Antibody Fv design against a Streptomyces anti-sigma factor

Target, a Streptomyces anti-sigma factor (possibly one domain of it): AAEVALVLTDDVLADERAAECEIAHVLAAPDARASSRKDARGRGIGVVASRARGRAVVSVTGLGRPPKGRAHQLWVTRAGGAPRSLGLLDGETPVVAGGLTPRAGSLSVTIEPDGGSTQPTTRPVVQLALESVGFGE

Starting Fv, numbered sequentially along each of VH and VL: VH: EVQLVESGGGLVQPGGSLRLSCAASEFTIDKEYMSWVRQAPGKGLEWVSVITNSGNTFYADSVKGRFTISRDNSKNTLYLQMNSLRAEDTGVYYCAREPSLEGSYWGQGTLVTVSS VL: DIQMTQSPSSLSASVGDRVTITCQASQDIVDFLNWYQQKPGKAPKLLIFDADTLQTGVPSRFSASGSGTDFTFTISSLQPEDIATYYCHQDFDLSYTFGQGTRLEIK

The predicted pose of the binder on its target:
């Protein structure tokens, strides 16, 4: 079983290396800043972001599994703009967000139908303003 | 202190239009989820519409296609444009800031009467 | 739409009684359930938000619990000023809904 697991495709290994490189790229940025928030029920969202590189590493914790038939979806929202999906959460695996402009205003997680939504259809379960990490122009 | 003041209600014929306004003070409306909620005489509360802090809008099925929620951030004012009014739209219309850690606030309401 | 079924529709109780109102959602709404009080001729007032969190300034005789689909609101010792209609309200999805209301009267 362990030897079968070690015989991984090049695609799987390349994906892991790409994710590790992107995380390291953000964390090593000279302008990197961090912020986090946790609610009374232990649901939390944290970010390490580089404005210069337009990237962030997002950590979401304490949500547990989503309700049956649903998924947790991460969004970035510009001030006055429509939310943009950063993808579905996979447990507590950090998400690397790219393509962030100085106008990026907040991060949020919503509980959407399986497969996700094109726009949020539920109230955010957690949110985090990005001004403290150099965004929100 | 936070205040929400509705205006624009009145008597209107079926098929007519009205625009309701809600002036907010002591908070910035584009940072909050803002709703219109109505109540027919002697009946319960009925949510009508919400605008999110990002500007997304959602409507109850009973008003979809006829009502439009909007805001003017420079005037810190929420609006409800009501078209193709029907008798069943009669009621008191409340402007509300949805619950958050900073609380929930409601205006005193404005009466809309749709009658021949 | 998420349907909110509130029980009972009306209730008569004596001062000092424990009063319980229930609210059932047609699907899992986690803890996104609020309780409002409305006195005749007045705007609704938030008493409890996020299923169990008492709004600042609300007397401690009010409490609530629940998660998922089943929620309960309690007045531990009914007072004359508690005569009102009580509503549950879900703000889980962005098509908010209210329960039908429970009219509370004093015997």
């Amino acid at each position: 079983a362990a030897e079968v697991a070690l015989v991984l495709t090049d695609d799987v290994l390349a994906d892991e290396r790409a994710a590790e490189c992107e995380i390291a790229h953000v964390l090593a940025a000279p302008d990197a800043r961090a912020s986090s928030r946790k609610d009374a029920r232990g649901r939390g969202i944290g970010v390490v972001a580089s404005r210069a590189r337009g990237r962030a590493v997002v950590s979401v914790t304490g949500l547990g599994r989503p309700p049956k038939g649903r998924a947790h979806q991460l969004w970035v929202t510009r001030a006055g703009g429509a939310p943009r999906s950063l993808g579905l959460l996979d447990g507590e695996t950090p998400v690397v967000a790219g393509g962030l402009t100085p106008r990026a205003g907040s991060l949020s997680v919503t509980i959407e139908p399986d497969g996700g939504s094109t726009q949020p259809t539920t109230r955010p379960v957690v949110q985090l303003a990005l001004e403290s990490v150099g965004f929100g122009e | 202190e936070v205040q929400l003041v509705e205006s624009g209600g009145g008597l209107v014929q079926p098929g007519g239009s009205l625009r309701l306004s809600c002036a907010a003070s002591e908070f910035t409306i584009d940072k909050e989820y803002m709703s219109w909620v109505r109540q027919a005489p002697g009946k319960g509360l009925e949510w009508v519409s919400v605008i999110t802090n990002s500007g997304n809008t959602f409507y109850a099925d009973s008003v979809k296609g006829r009502f439009t929620i909007s805001r003017d951030n420079s005037k810190n004012t929420l609006y409800l444009q009501m078209n193709s009014l029907r008798a069943e739209d009669t009621g008191v219309y409340y402007c509300a800031r949805e619950p958050s850690l900073e609380g929930s606030y409601w205006g005193q309401g404005t009466l809309v009467t749709v009658s021949s | 739409d998420i349907q909110m079924t509130q029980s009972p529709s009306s209730l008569s109780a004596s001062v000092g009684d424990r009063v319980t109102i229930t609210c059932q959602a047609s699907q899992d709404i986690v803890d996104f359930l609020n309780w409002y009080q409305q006195k005749p001729g007045k705007a609704p007032k938030l008493l409890i938000f996020d299923a169990d969190t008492l709004q600042t300034g609300v007397p401690s005789r009010f409490s609530a619990s629940g998660s998922g689909t089943d929620f309960t609101f309690t007045i531990s010792s009914l007072q004359p000023e508690d005569i009102a209609t009580y509503y549950c309200h879900q703000d889980f999805d962005l098509s908010y809904t209210f329960g039908q209301g429970t009219r509370l009267e004093i015997k």

All structures and binding outcomes here are predictions from modeled complexes, not measurements.

1. The candidate is VL L94→I, in CDR-L3. The leucine packs against target T121 and T122, and its backbone hydrogen-bonds to that of T121. Modeling suggests that the binder loses a great deal of affinity. No reliable bound arrangement emerges, and the starting design remains the incumbent. Isoleucine is just as hydrophobic but branches next to the backbone, which may disturb the close pairing of the two main chains.

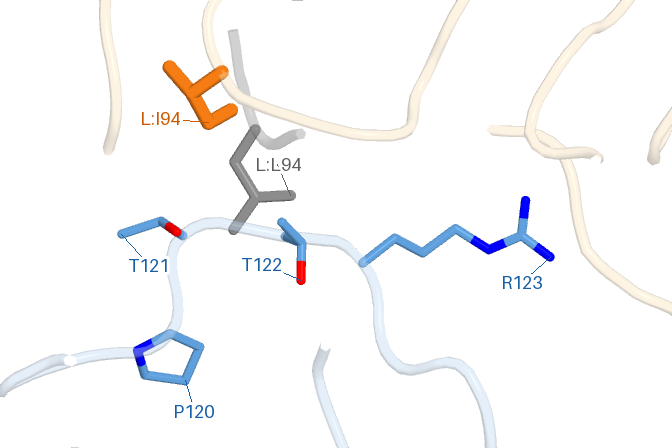
VL L94→I overlaid on the incumbent's pose near target P120 to R123, with the old side chain gray, the new one orange and target residues blue. Dashes in these pictures mark polar contacts in a single prediction; some don't hold up in repeat predictions, and the text doesn't count them.

2. The changes are VL F32→Y/D50→Y/L94→I. VL F32 rests on target R123 and V125, VL D50 forms a salt bridge with R123 and a hydrogen bond to R41 involving the backbone, and VL L94 lies against T121 and T122. The binder appears, in the model, to bind far less tightly. Its placement is uncertain. VL L94→I is damaging enough alone, so the tyrosines cannot be judged, although one removes a charge partner of target R123.

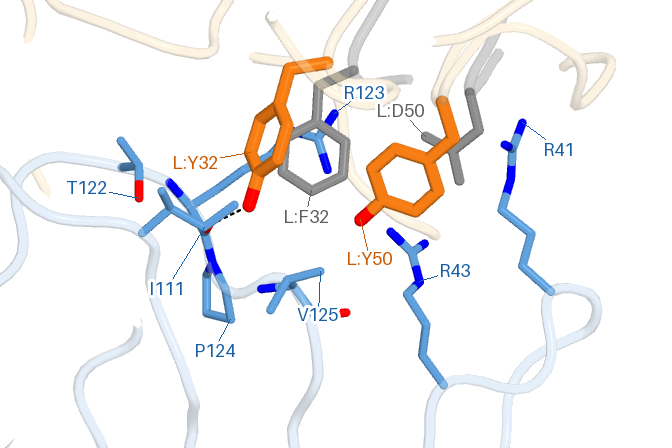
VL F32→Y/D50→Y, with target residues including R41, R123 and V125.

3. This candidate carries VH S54→Q with VL F32→Q/L94→H. The serine, in CDR-H2, touches target P83, the phenylalanine covers R123 and V125, and the leucine meets T121 and T122. Once these are made, the binder is expected to grip far more loosely than the incumbent. The complex cannot be modeled with confidence. Making two hydrophobic contacts polar is a plausible cause, but no single change can be blamed.

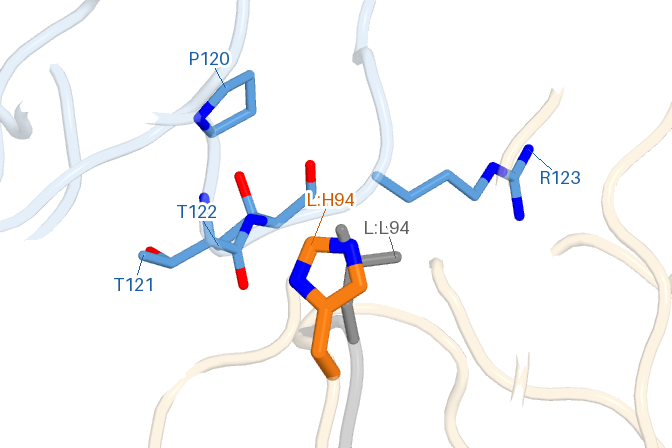
VL L94→H overlaid on the incumbent's pose, beside target P120 to R123.

4. VH F58→W is paired with VL L94→M. The phenylalanine only grazes target P120, while the leucine sits on T121 and T122. This candidate roughly matches the incumbent in predicted binding and is not carried forward. The tryptophan packs on target T121, and methionine still covers both threonines. However, the backbone hydrogen bond to T121 is gone, and VL D91 stops packing on target R123. Gains and losses may cancel, and methionine, unbranched and uncharged, may fit where isoleucine does not.

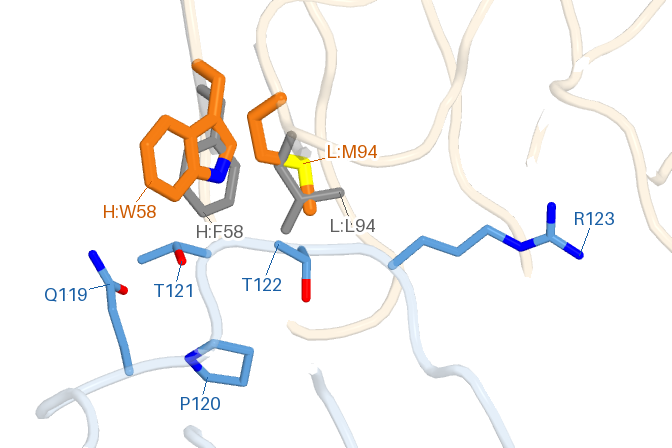
VH F58→W and VL L94→M, with target Q119 to R123.

5. Consider VH F58→V with VL D50→E, which replaces a ring brushing target P120 and lengthens the acid that engages R41 and R123. The pair is predicted to worsen binding severely. The model finds no dependable docking position. Since the charge is kept, either the acid's reach or the loss of the ring may be responsible.

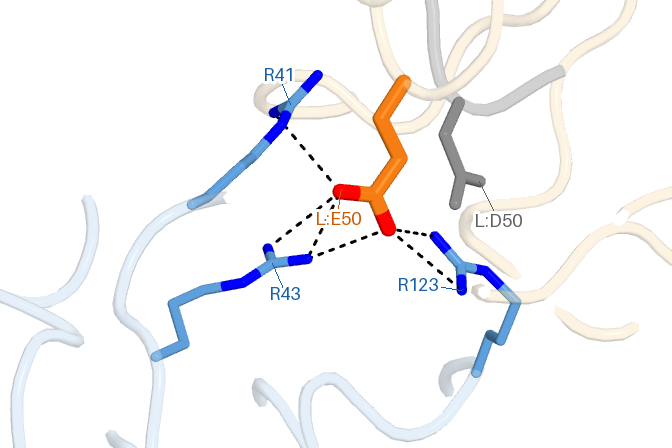
VL D50→E, with target R41, R43 and R123.

6. VL V30→A trims a CDR-L1 residue in light contact with target R43, P67 and I111. The change is likely to be highly detrimental to binding. No trustworthy complex results. Such faint contacts hardly explain the size of the loss; the valine may brace the loop that presents VL D31 and F32.

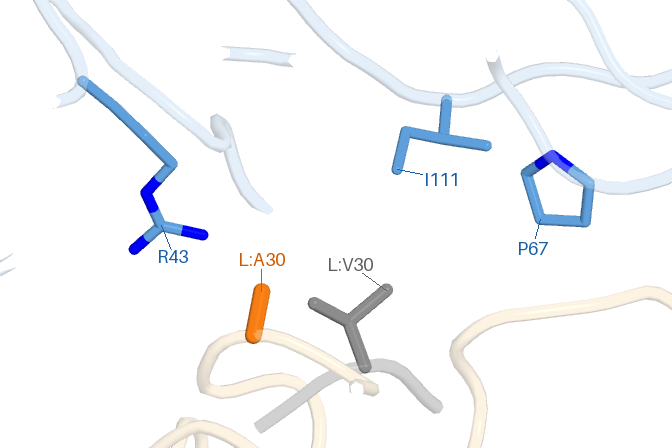
VL V30→A, with target R43, P67 and I111.

7. Here VH S54→N accompanies VL F32→V/D93→H. The serine contacts target P83, the phenylalanine contacts R123 and V125, and the aspartate skims T121 and T122. Modeling suggests a large loss of affinity. The binding geometry is unresolved. A smaller side chain at VL 32 and one less acid facing an arginine-rich surface could both hurt, but the effects are not separable.

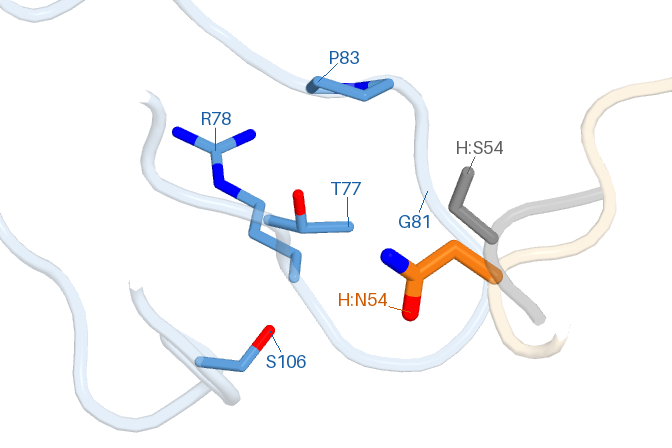
VH S54→N overlaid on the incumbent's pose, near target T77, R78, G81, P83 and S106.

8. VL L94→R puts a long, charged side chain in place of the leucine on target T121 and T122. The modeled binder appears to bind much less tightly. It has no well-defined position on the target. Arginine is unbranched near the backbone, so the likelier problem is a positive charge at a packing site close to target R123.

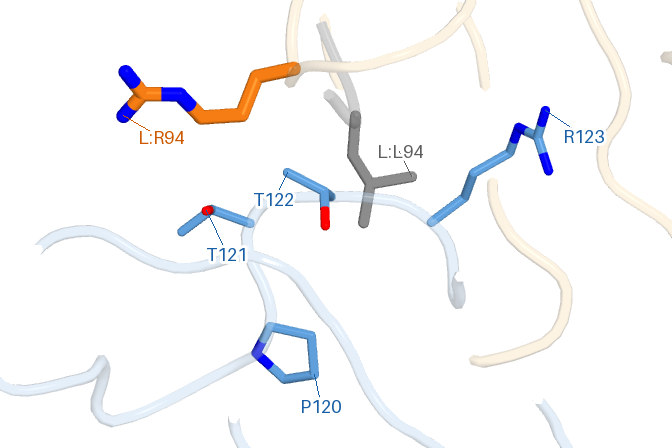
VL L94→R, with target P120 to R123.

9. VH N56→L replaces a CDR-H2 asparagine that hydrogen-bonds to target Q119. With it, the binder is expected to grip more tightly than the incumbent, and the candidate takes its place. The leucine packs against target P83, Q119 and P120. Proline rings offer nonpolar surface, and covering two of them probably repays the loss of one hydrogen bond.

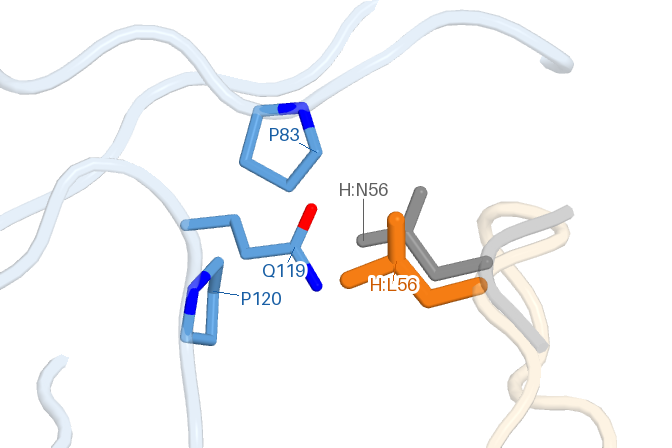
VH N56→L, with target P83, Q119 and P120.

10. The changes are VH N53→D/L101→G. The asparagine is in marginal contact with target Q127, and the CDR-H3 leucine has no lasting contact. This candidate outperforms the incumbent in predicted binding, and both changes are kept. The aspartate is just as marginal and the glycine makes no stable contact, so contacts do not explain the gain. Added negative charge or altered loop flexibility might contribute.

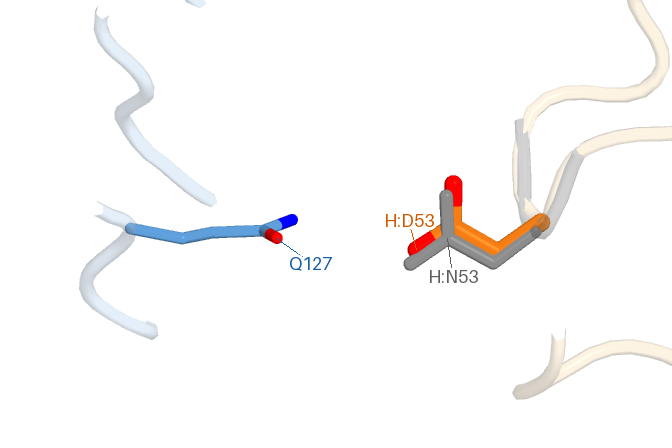
VH N53→D, with target Q127.

11. Consider VH I29→V/E98→M, in CDR-H1 and CDR-H3, where neither original residue consistently touches the target. The pair is predicted to worsen binding and is dropped. The new residues also stay out of contact. VH P99 now packs on target R123, but VH L56 loses P120 and VL L94 loses T122. This suggests an indirect shift in how the loops sit, caused by either change or both.

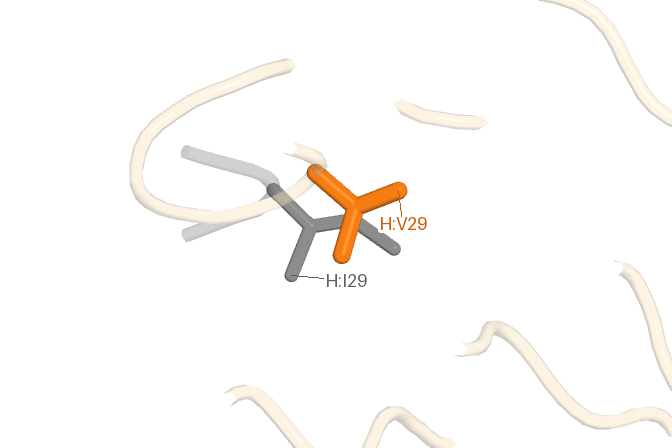
VH I29→V, with no target residue close enough to draw.

12. VH L56→I comes with VL F92→W. The leucine covers target P83 and P120; the phenylalanine packs on R70, I111 and T122 and shares a backbone hydrogen bond with R123. The combination is likely to be strongly detrimental to binding. Both new residues keep those contacts, the isoleucine also reaches target Q119, and VH D53 gains a hydrogen bond to Q127. Yet VL Q27 loses its hydrogen bond to target R70, and VL D28 leaves P67. The larger ring may push CDR-L1 away, though the isoleucine cannot be cleared.

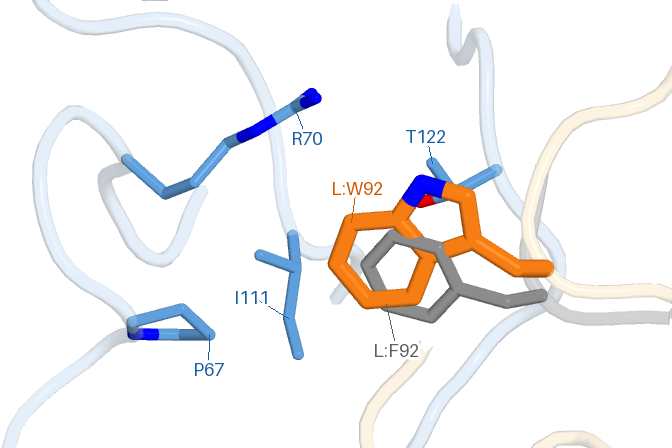
VL F92→W, with target P67, R70, I111 and T122.

13. This candidate combines VH L56→M, at target P83 and P120, with VL D91→G, which removes an acid that packs on and salt-bridges to R123. Modeling suggests that the binder retains about the same affinity, and the incumbent stays. Methionine covers both prolines and target Q119, while glycine scarcely reaches R123. The salt bridge may be dispensable because VL D50 also pairs with that arginine, or methionine may offset its loss.

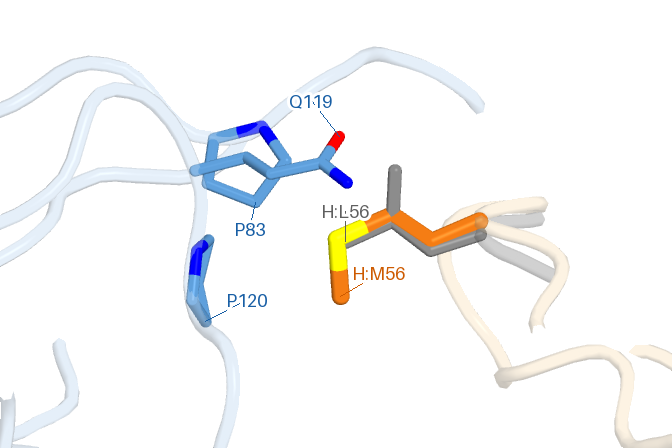
VH L56→M, with target P83, Q119 and P120.

14. VH D30→S/T57→I and VL S95→R alter three residues with no persistent target contact. The binder appears, by prediction, to bind more tightly, and this becomes the incumbent. None of the replacements makes a steady contact either, leaving the gain unexplained. VH 57 and VL 95 adjoin the contact residues VH L56 and VL L94 and might help position them. The set adds net positive charge, so a simple preference for a more acidic binder does not hold.

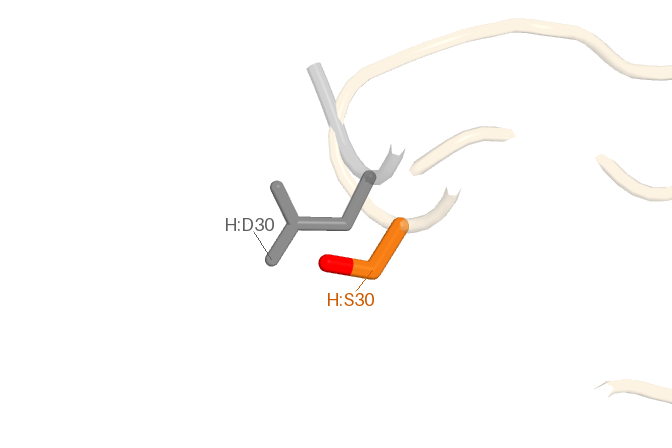
VH D30→S, with no target residue close enough to draw.

15. VH F58→Q replaces the ring that lightly touches target Q119, P120 and T121. The binder is then expected to grip far more loosely than the incumbent, which stays. Glutamine makes no sustained contact. An aromatic ring here may shield the edge of the interface or support neighboring loops, consistent with the tolerated tryptophan candidate and the poor valine one.

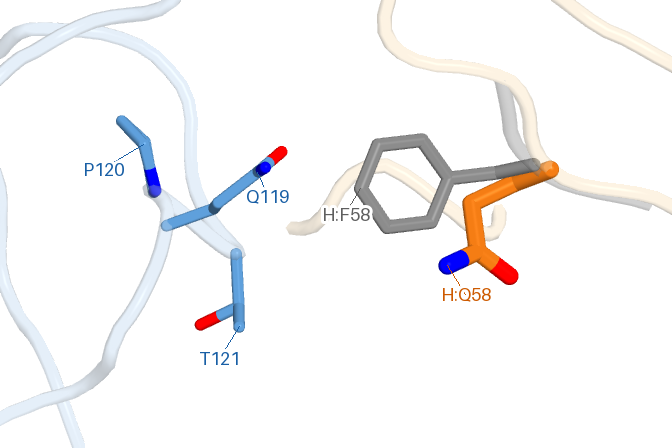
VH F58→Q, with target Q119, P120 and T121.

The best design is candidate 14, carrying VH D30→S/N53→D/N56→L/T57→I/L101→G and VL S95→R. It has a confidently modeled interface and is predicted to bind far better than the starting design.

Its sequence is: VH: EVQLVESGGGLVQPGGSLRLSCAASEFTISKEYMSWVRQAPGKGLEWVSVITDSGLIFYADSVKGRFTISRDNSKNTLYLQMNSLRAEDTGVYYCAREPSGEGSYWGQGTLVTVSS VL: DIQMTQSPSSLSASVGDRVTITCQASQDIVDFLNWYQQKPGKAPKLLIFDADTLQTGVPSRFSASGSGTDFTFTISSLQPEDIATYYCHQDFDLRYTFGQGTRLEIK

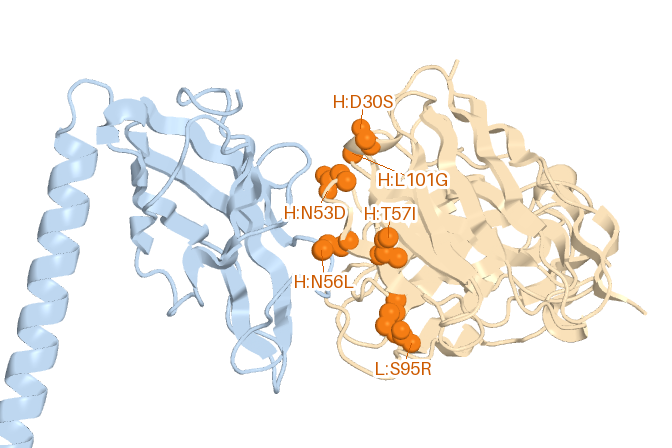
The whole final complex, with the target pale blue, the binder pale orange and side chains that differ from the start as orange spheres.

The predictions favor an interface carried mostly by VL. Acids at VL D31, D50, D52 and D91 meet target R41, R43 and R123, although D91 may be expendable. VL F92 and L94 pair their backbones with the target's T121 to R123 loop, VL F32 covers R123 and V125, and VL Q27 and D28 hold R70 and P67. On VH, the models favor a hydrophobic residue such as leucine at 56 against target P83 and P120, with S54 alongside and an aromatic ring at 58.

The clearest changes to avoid, by prediction, are isoleucine or arginine at VL 94, alanine at VL 30 and glutamine at VH 58. Replacing VL F32 or D50, or enlarging VL F92, also looks unfavorable, but these occur only alongside other changes. Loop residues outside the contact surface can shift predicted binding either way and are worth exploring.